Biochemist: The target is an N-acetyltransferase from Enterobacterales: MFLPSGQSGVIRRYQAQDLDALMALWLTTTINAHPFIEQSYWYESEPLVRDVYIPDATSWVCCENDKIIGFISVMEQQFIGALFVDFSQQGKGIGKALIDQVKMHYPRLLLEVYRENTHALQFYLAMGFHIVSEQPHPETEQITLIMQWQAPLIAA

The starting binder is: MSWEIEGLSYEELRARGLIEYFNDIPSRKKDDDPDAIWYWVTVVELDENGNAKDVRILRARRR

Structure prediction before any mutation:
């Protein structure tokens, strides 16, 4: 899938050689998106993401000139566990393009987002997700939201 | 791949129709096996319409 803005970026399936670039993008963007959480939390999470999460996920990457500038990961065929866009590339429709890619593969999508991550929350609302639950995280005590999108049904 | 979730086996979760994914690392507790790696896992039970009915965030480890 090409970017809607006419840029040269391409969306393709994740490949194992992408891992280091993907991990670097994840770390920098997740820290930036969660200023209300200590950075050490994310550094301590890095082995989980690298060794467990990404190998178990189905992921797509957005590449421009052989550089990964965004990615999306889906767990359990329904959970968007990660959606990250390089900070310098935000506002160019890359996030929407990645979401549209996974919507083609899954009839329902769920995600979890911290309520204080207001940029992401507003983005997911604009992408057609709605809040279905709210709960405090047991350790961070920050409020987490479960949001859902469902493909329109066509009468059988 | 199997998970040990506090008080629930993976098989029990599958039988109840719950969906799970991991999202972060808990702070280490004093009684934790130093070689074990624990995760926070969000477990979602869906209703018949595919909507979240119950959501729990639980500690889990992989075997």
């Amino acid at each position: 899938m090409f970017l809607p803005s006419g840029q040269s970026g391409v969306i393709r399936r994740y490949q194992a050689q992408d891992l280091d670039a993907l991990m670097a993008l994840w770390l920098t963007t997740t820290i930036n998106a969660h200023p209300f959480i200590e950075q050490s939390y994310w550094y301590e999470s890095e082995p989980l993401v690298r060794d467990v999460y990404i190998p178990d996920a189905t992921s797509w990457v957005c590449c421009e000139n052989d550089k990964i500038i965004g990615f999306i990961s889906v767990m359990e065929q329904q959970f968007i566990g990660a959606l990250f866009v390089d900070f310098s590339q935000q506002g160019k429709g890359i996030g929407k393009a990645l979401i549209d890619q996974v919507k083609m593969h899954y009839p329902r999508l769920l995600l979890e987002v911290y309520r204080e991550n207001t940029h992401a929350l507003q983005f997911y609302l604009a992408m057609g997700f709605h809040i279905v639950s709210e709960q405090p995280h047991p350790e961070t005590e920050q409020i987490t939201l479960i949001m859902q999108w469902q493909a329109p049904l066509i009468a059988a | 791949m199997s998970w040990e979730i506090e008080g629930l086996s993976y098989e029990e979760l599958r039988a109840r129709g719950l969906i799970e994914y991991f999202n972060d690392i808990p702070s280490r507790k004093k009684d934790d096996d130093p070689d074990a790696i624990w995760y926070w896992v969000t477990v979602v039970e869906l209703d018949e319409n595919g909507n979240a009915k119950d959501v729990r965030i639980l500690r889990a480890r992989r075997r």

Structural biologist: All structures and outcomes here are computed rather than measured, with each effect judged by comparing predicted interfaces.

Biochemist: Take Y21A, L46R and I57L together. Binder Y21 rests on target M75 and F79, L46 grazes target Q78 and L110, and I57 lies against target H137 and P138.

Structural biologist: Predicted binding is much weaker, and the mutant has no reliable placement. Losing an aromatic ring or putting a charge beside a leucine could be costly, but the edits cannot be separated.

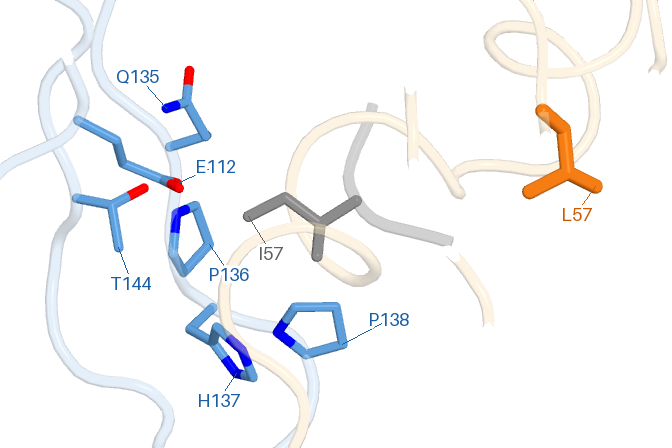
Binder edit I57L near target H137 and P138, with the old side chain gray, the new one orange and target residues blue. Dashes in these pictures mark polar contacts in a single prediction; the text follows the consensus of the predictions, so the two can differ.

Biochemist: What about Y21F and L46Y, at those same spots beside target F79 and L110?

Structural biologist: This mutant comes out behind in the prediction, with an uncertain pose. Y21F removes only a hydroxyl while L46Y adds bulk, though either could be responsible.

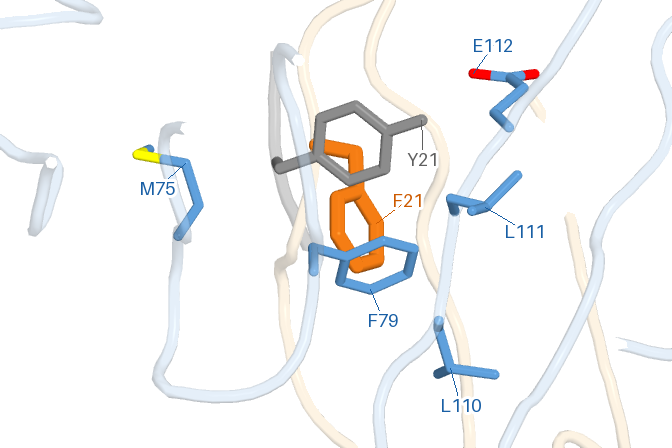
Binder edit Y21F near target M75 and F79.

Biochemist: Binder D24 hydrogen-bonds to target Y41 and H137, while W40 covers target H137 through E139 and hydrogen-bonds to E139. How do D24F and W40Y fare?

Structural biologist: Predicted binding is weaker, and no dependable pose emerges. Phenylalanine cannot make aspartate's hydrogen bonds, and tyrosine covers less surface than tryptophan, so both may contribute.

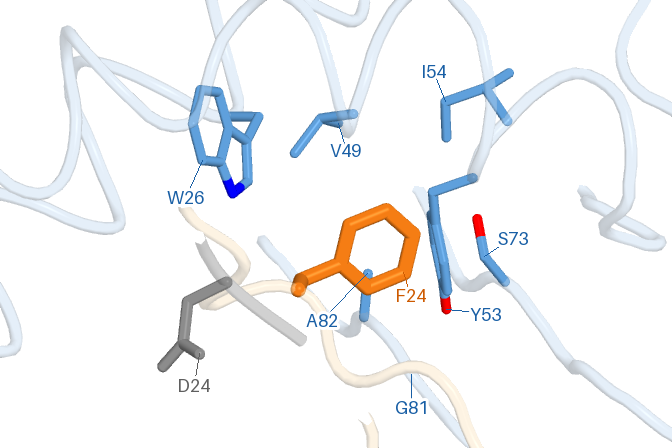
Binder edit D24F near target W26, V49 and Y53.

Biochemist: Suppose those positions become D24Q and W40S, along with I19S. Binder I19 sits against target E76 and Q78.

Structural biologist: That falls far behind in the prediction, with no trustworthy placement. Trading large nonpolar side chains for serines probably removes packing surface, although D24Q may also matter.

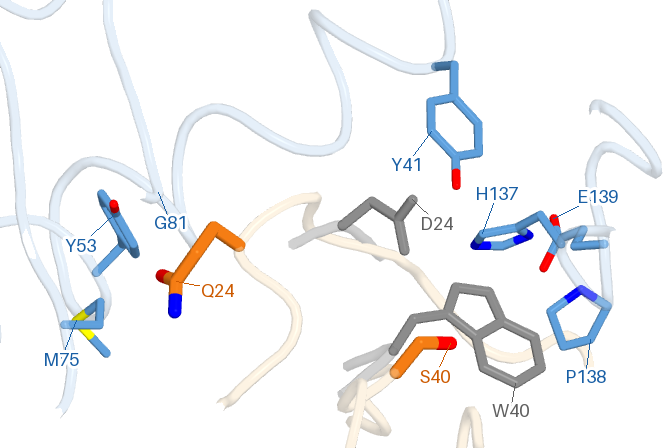
Binder edits D24Q and W40S with target Y41, H137, P138 and E139.

Biochemist: And F22M with I57V? Binder F22 nestles among target L48, V52, Y53 and M75, and I57 meets target H137 and P138.

Structural biologist: Predicted binding weakens and the pose is unresolved. Both edits stay hydrophobic, so shape may be the issue. The starting design remains the parent sequence.

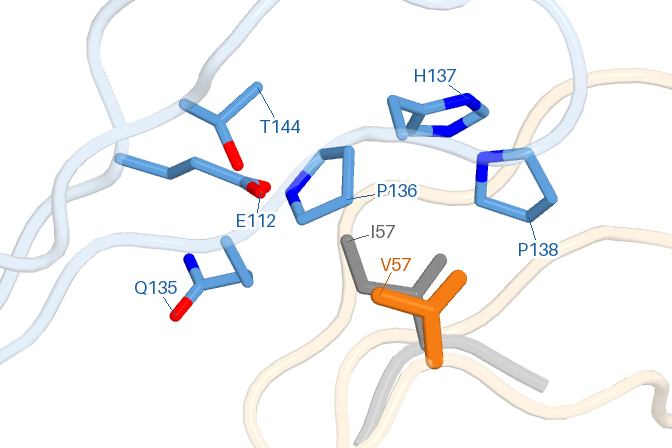
Binder edit I57V near target H137 and P138.

Biochemist: What does F22P do alone, in that same hydrophobic patch?

Structural biologist: The prediction is essentially unchanged, and the edit is not kept. Proline touches target Y53, M75 and G81, while binder W3 picks up target L48. An aromatic ring appears dispensable at this loop position.

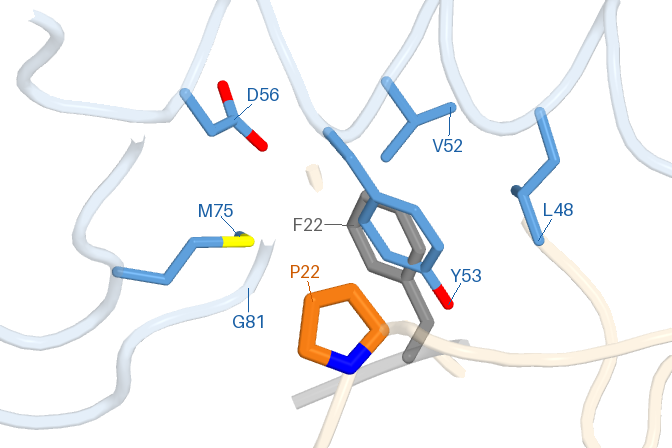
Binder edit F22P near target Y53, M75 and G81.

Biochemist: Binder R62, in the last strand, leans on target V52. What happens with R62A?

Structural biologist: Predicted binding is stronger, and this becomes the parent sequence. Alanine makes no lasting contact. Binder W3 gains target L48 and binder G50 loses a backbone hydrogen bond to target Q148, which does not clearly explain the gain.

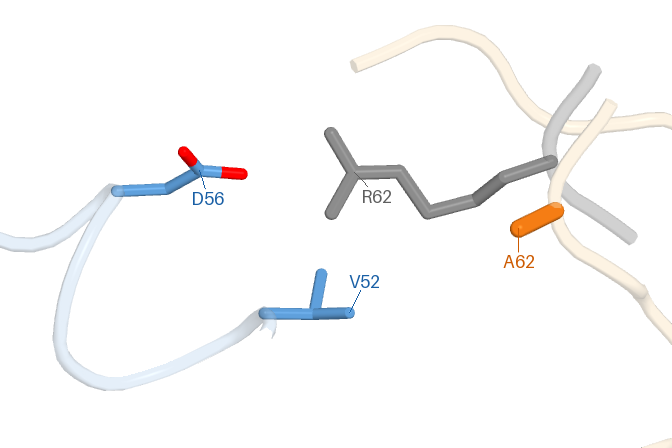
Binder edit R62A near target V52 and D56.

Biochemist: Now consider E20F, Y21K and the reversal A62R. In this parent sequence, binder E20 only brushes target E76, and neither Y21 nor A62 holds a stable contact.

Structural biologist: The mutant comes out ahead in the prediction, and all three edits carry forward. K21 lies on target F79 and forms a salt bridge with target E112, while F20 and R62 contribute little directly. Binder R14 also pairs with target E76. Lysine plausibly fits because its carbon chain can cover the ring while its amine reaches the acid, but it is not tested alone.

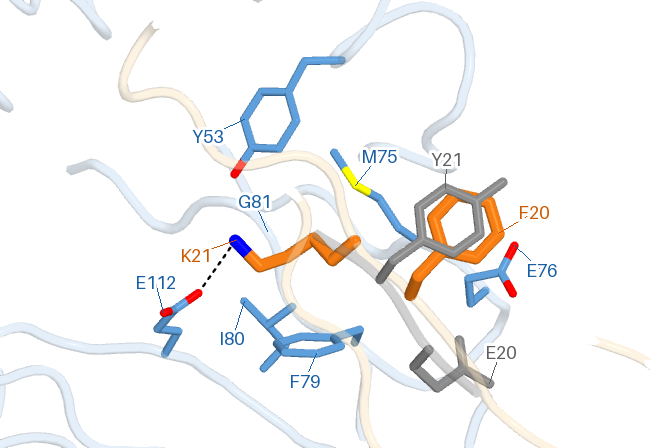
Binder edits Y21K and E20F near target E76, F79 and E112.

Biochemist: Binder I25, in a loop, now contacts target Y41, W42, H137, E139 and T140. How about I25F?

Structural biologist: It gives weaker predicted binding. The ring keeps those partners and its backbone hydrogen-bonds to target S45, but binder D24 loses its bond to target W26, and binder P26 leaves target Y41. The extra bulk may disturb the loop in this setting.

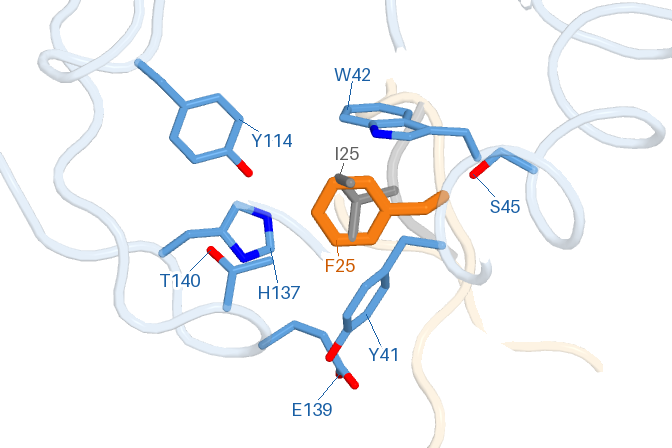
Binder edit I25F near target Y41, W42 and T140.

Biochemist: What of D54G, at a binder strand position with no persistent target contact?

Structural biologist: Predicted binding holds level, and the parent sequence stays. Glycine makes no contact either, so this side chain seems unimportant to the interface, although binder N51 loses a hydrogen bond to target Q148.

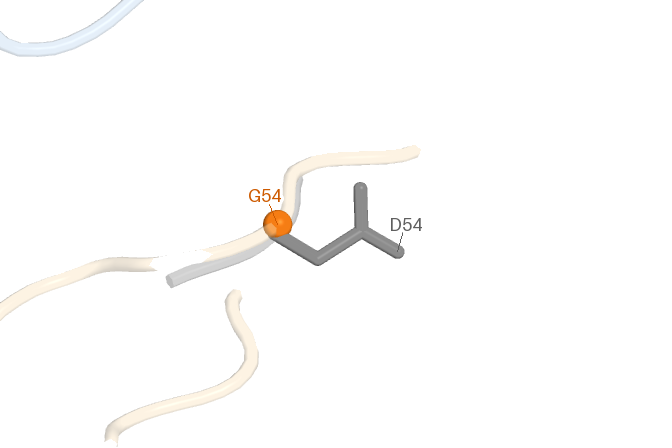
Binder edit D54G, with no target residue close enough to draw.

Biochemist: And F20S with N49S? Binder F20 skims target E76, and the backbone of N49 hydrogen-bonds to target R108.

Structural biologist: The prediction shows no real difference, so neither is kept. S20 meets target Y53, and S49 retains the backbone bond, which needs no particular side chain. The ring at binder position 20 looks optional.

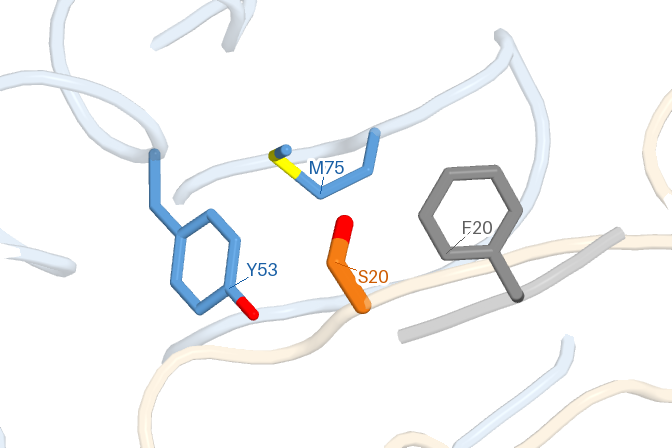
Binder edit F20S near target Y53 and M75.

Biochemist: Take F20Y, K21E and I25V. Binder F20 is at the fringe of target E76, K21 pairs with target E112, and I25 sits by target Y41 and W42.

Structural biologist: This one comes out behind in the prediction. Y20 and V25 keep their predecessors' partners, but E21, still on target F79, puts a negative charge beside target E112. Repulsion is the likeliest cause, though binder R14 also loses its salt bridge to target E76.

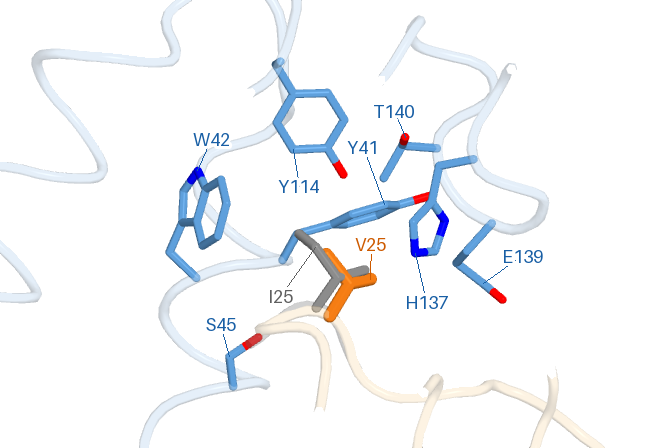
Binder edit I25V near target Y41, W42 and H137.

Biochemist: What if L18A is combined with I25F? Binder L18, in a loop, has no regular target partner, and I25 still occupies the site by target Y41 and W42.

Structural biologist: Predicted binding is stronger, and both edits enter the parent sequence. F25 settles on target Y41, W42 and T140. A18 hardly reaches target E76, but neighboring I19 gains target E76 and F79, and K21 packs against target E112. Since I25F alone falls behind, L18A makes the difference here, perhaps by letting the binder reseat around the larger ring.

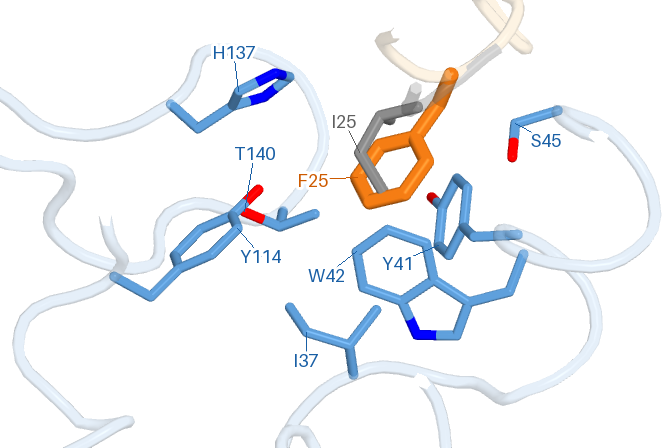
Binder edit I25F near target Y41, W42 and T140.

Biochemist: How about R14F, K21M and N51A? Binder R14, on the helix, forms a salt bridge with target E76, K21 forms one with target E112, and N51 grazes target Q148 and Q150.

Structural biologist: Predicted binding is weaker. F14 and A51 have no consistent partners, while M21 lies on target F79, L110 and L111. Hydrophobic packing apparently does not make up for the lost charge pairs, though no edit is isolated.

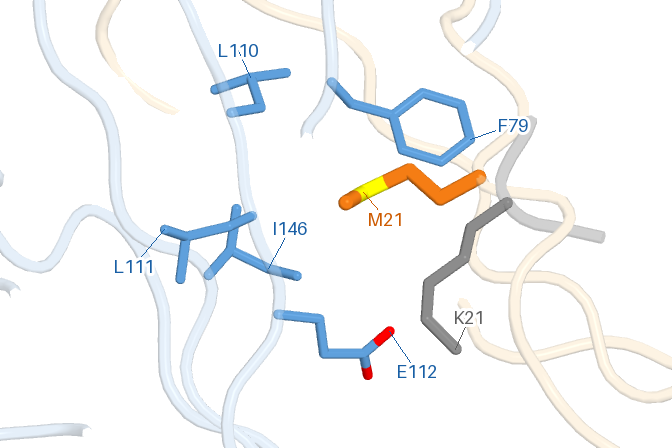
Binder edit K21M near target F79, L110 and E112.

Biochemist: And F20M with V44R? Binder F20 lightly touches target M75 and E76, and V44 just reaches target F79, L110 and I146.

Structural biologist: The mutant drops far behind in the prediction and has no convincing pose. Position 20 tolerates serine in an earlier mutant, so suspicion falls on V44R, which brings a long, charged side chain to a hydrophobic surface.

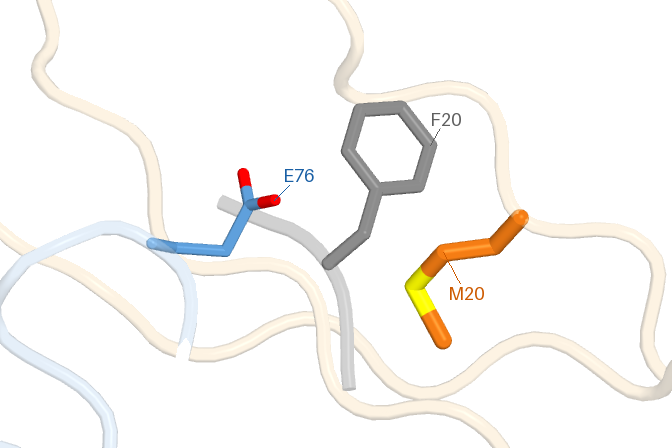
Binder edit F20M near target E76.

Biochemist: What does F25M do, where the binder's ring meets target Y41, W42 and T140?

Structural biologist: Predicted binding weakens. Methionine touches target Y41, E139 and T140 but misses W42, and binder N23 loses its hydrogen bond to the backbone of target G81. With A18 present, a flat ring probably suits this aromatic site better than a flexible chain.

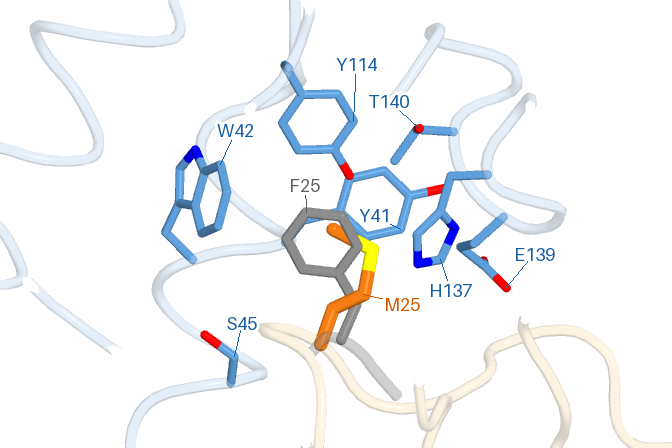
Binder edit F25M near target Y41, W42 and T140.

Biochemist: Consider R28K. Binder R28, in a loop, forms salt bridges with target E38 and E44, hydrogen-bonds to target S40, and lies against target Y41 and E139.

Structural biologist: It comes out behind in the prediction. Lysine keeps the packing and a backbone hydrogen bond to target E139, but loses the salt bridges and the bond to S40. Charge alone seems insufficient, presumably because arginine's broad guanidinium group can engage several partners at once.

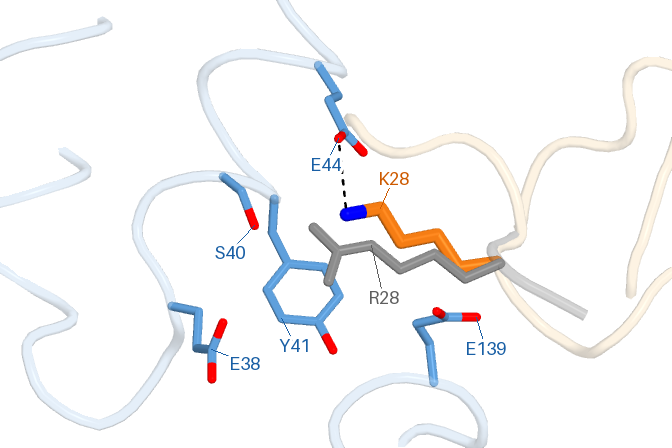
Binder edit R28K near target E38, S40 and E44.

Biochemist: Which design is best overall?

Structural biologist: The one carrying L18A, E20F, Y21K and I25F, with R62 restored. Its modelled interface is confident, and its predicted binding is much stronger than the starting design's: MSWEIEGLSYEELRARGAIFKFNDFPSRKKDDDPDAIWYWVTVVELDENGNAKDVRILRARRR

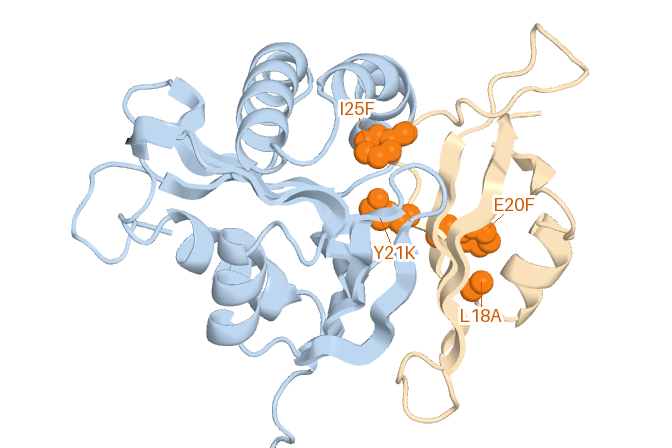
The final complex, with the target pale blue, the binder pale orange and side chains that differ from the start as orange spheres.

Biochemist: So what does this target want from a binder?

Structural biologist: The predictions favor positive charges placed against its acids: binder R28 at target E38 and E44, K21 at target E112, and R14 at target E76. The evidence is most direct for arginine at 28. They also favor phenylalanine at binder position 25 against target Y41 and W42, provided alanine sits at 18.

Binder W40 and I57 cover the target's H137 and P138, I19 rests by target F79, and D24 hydrogen-bonds to target H137. These look worth keeping, though they change only in combinations. Binder positions 20, 22 and 54 appear more forgiving.

The predictions argue against lysine at binder position 28, methionine at 25 and, less directly, an acid at 21 or long, charged side chains at 44 and 46, which face the target's hydrophobic surface around L110.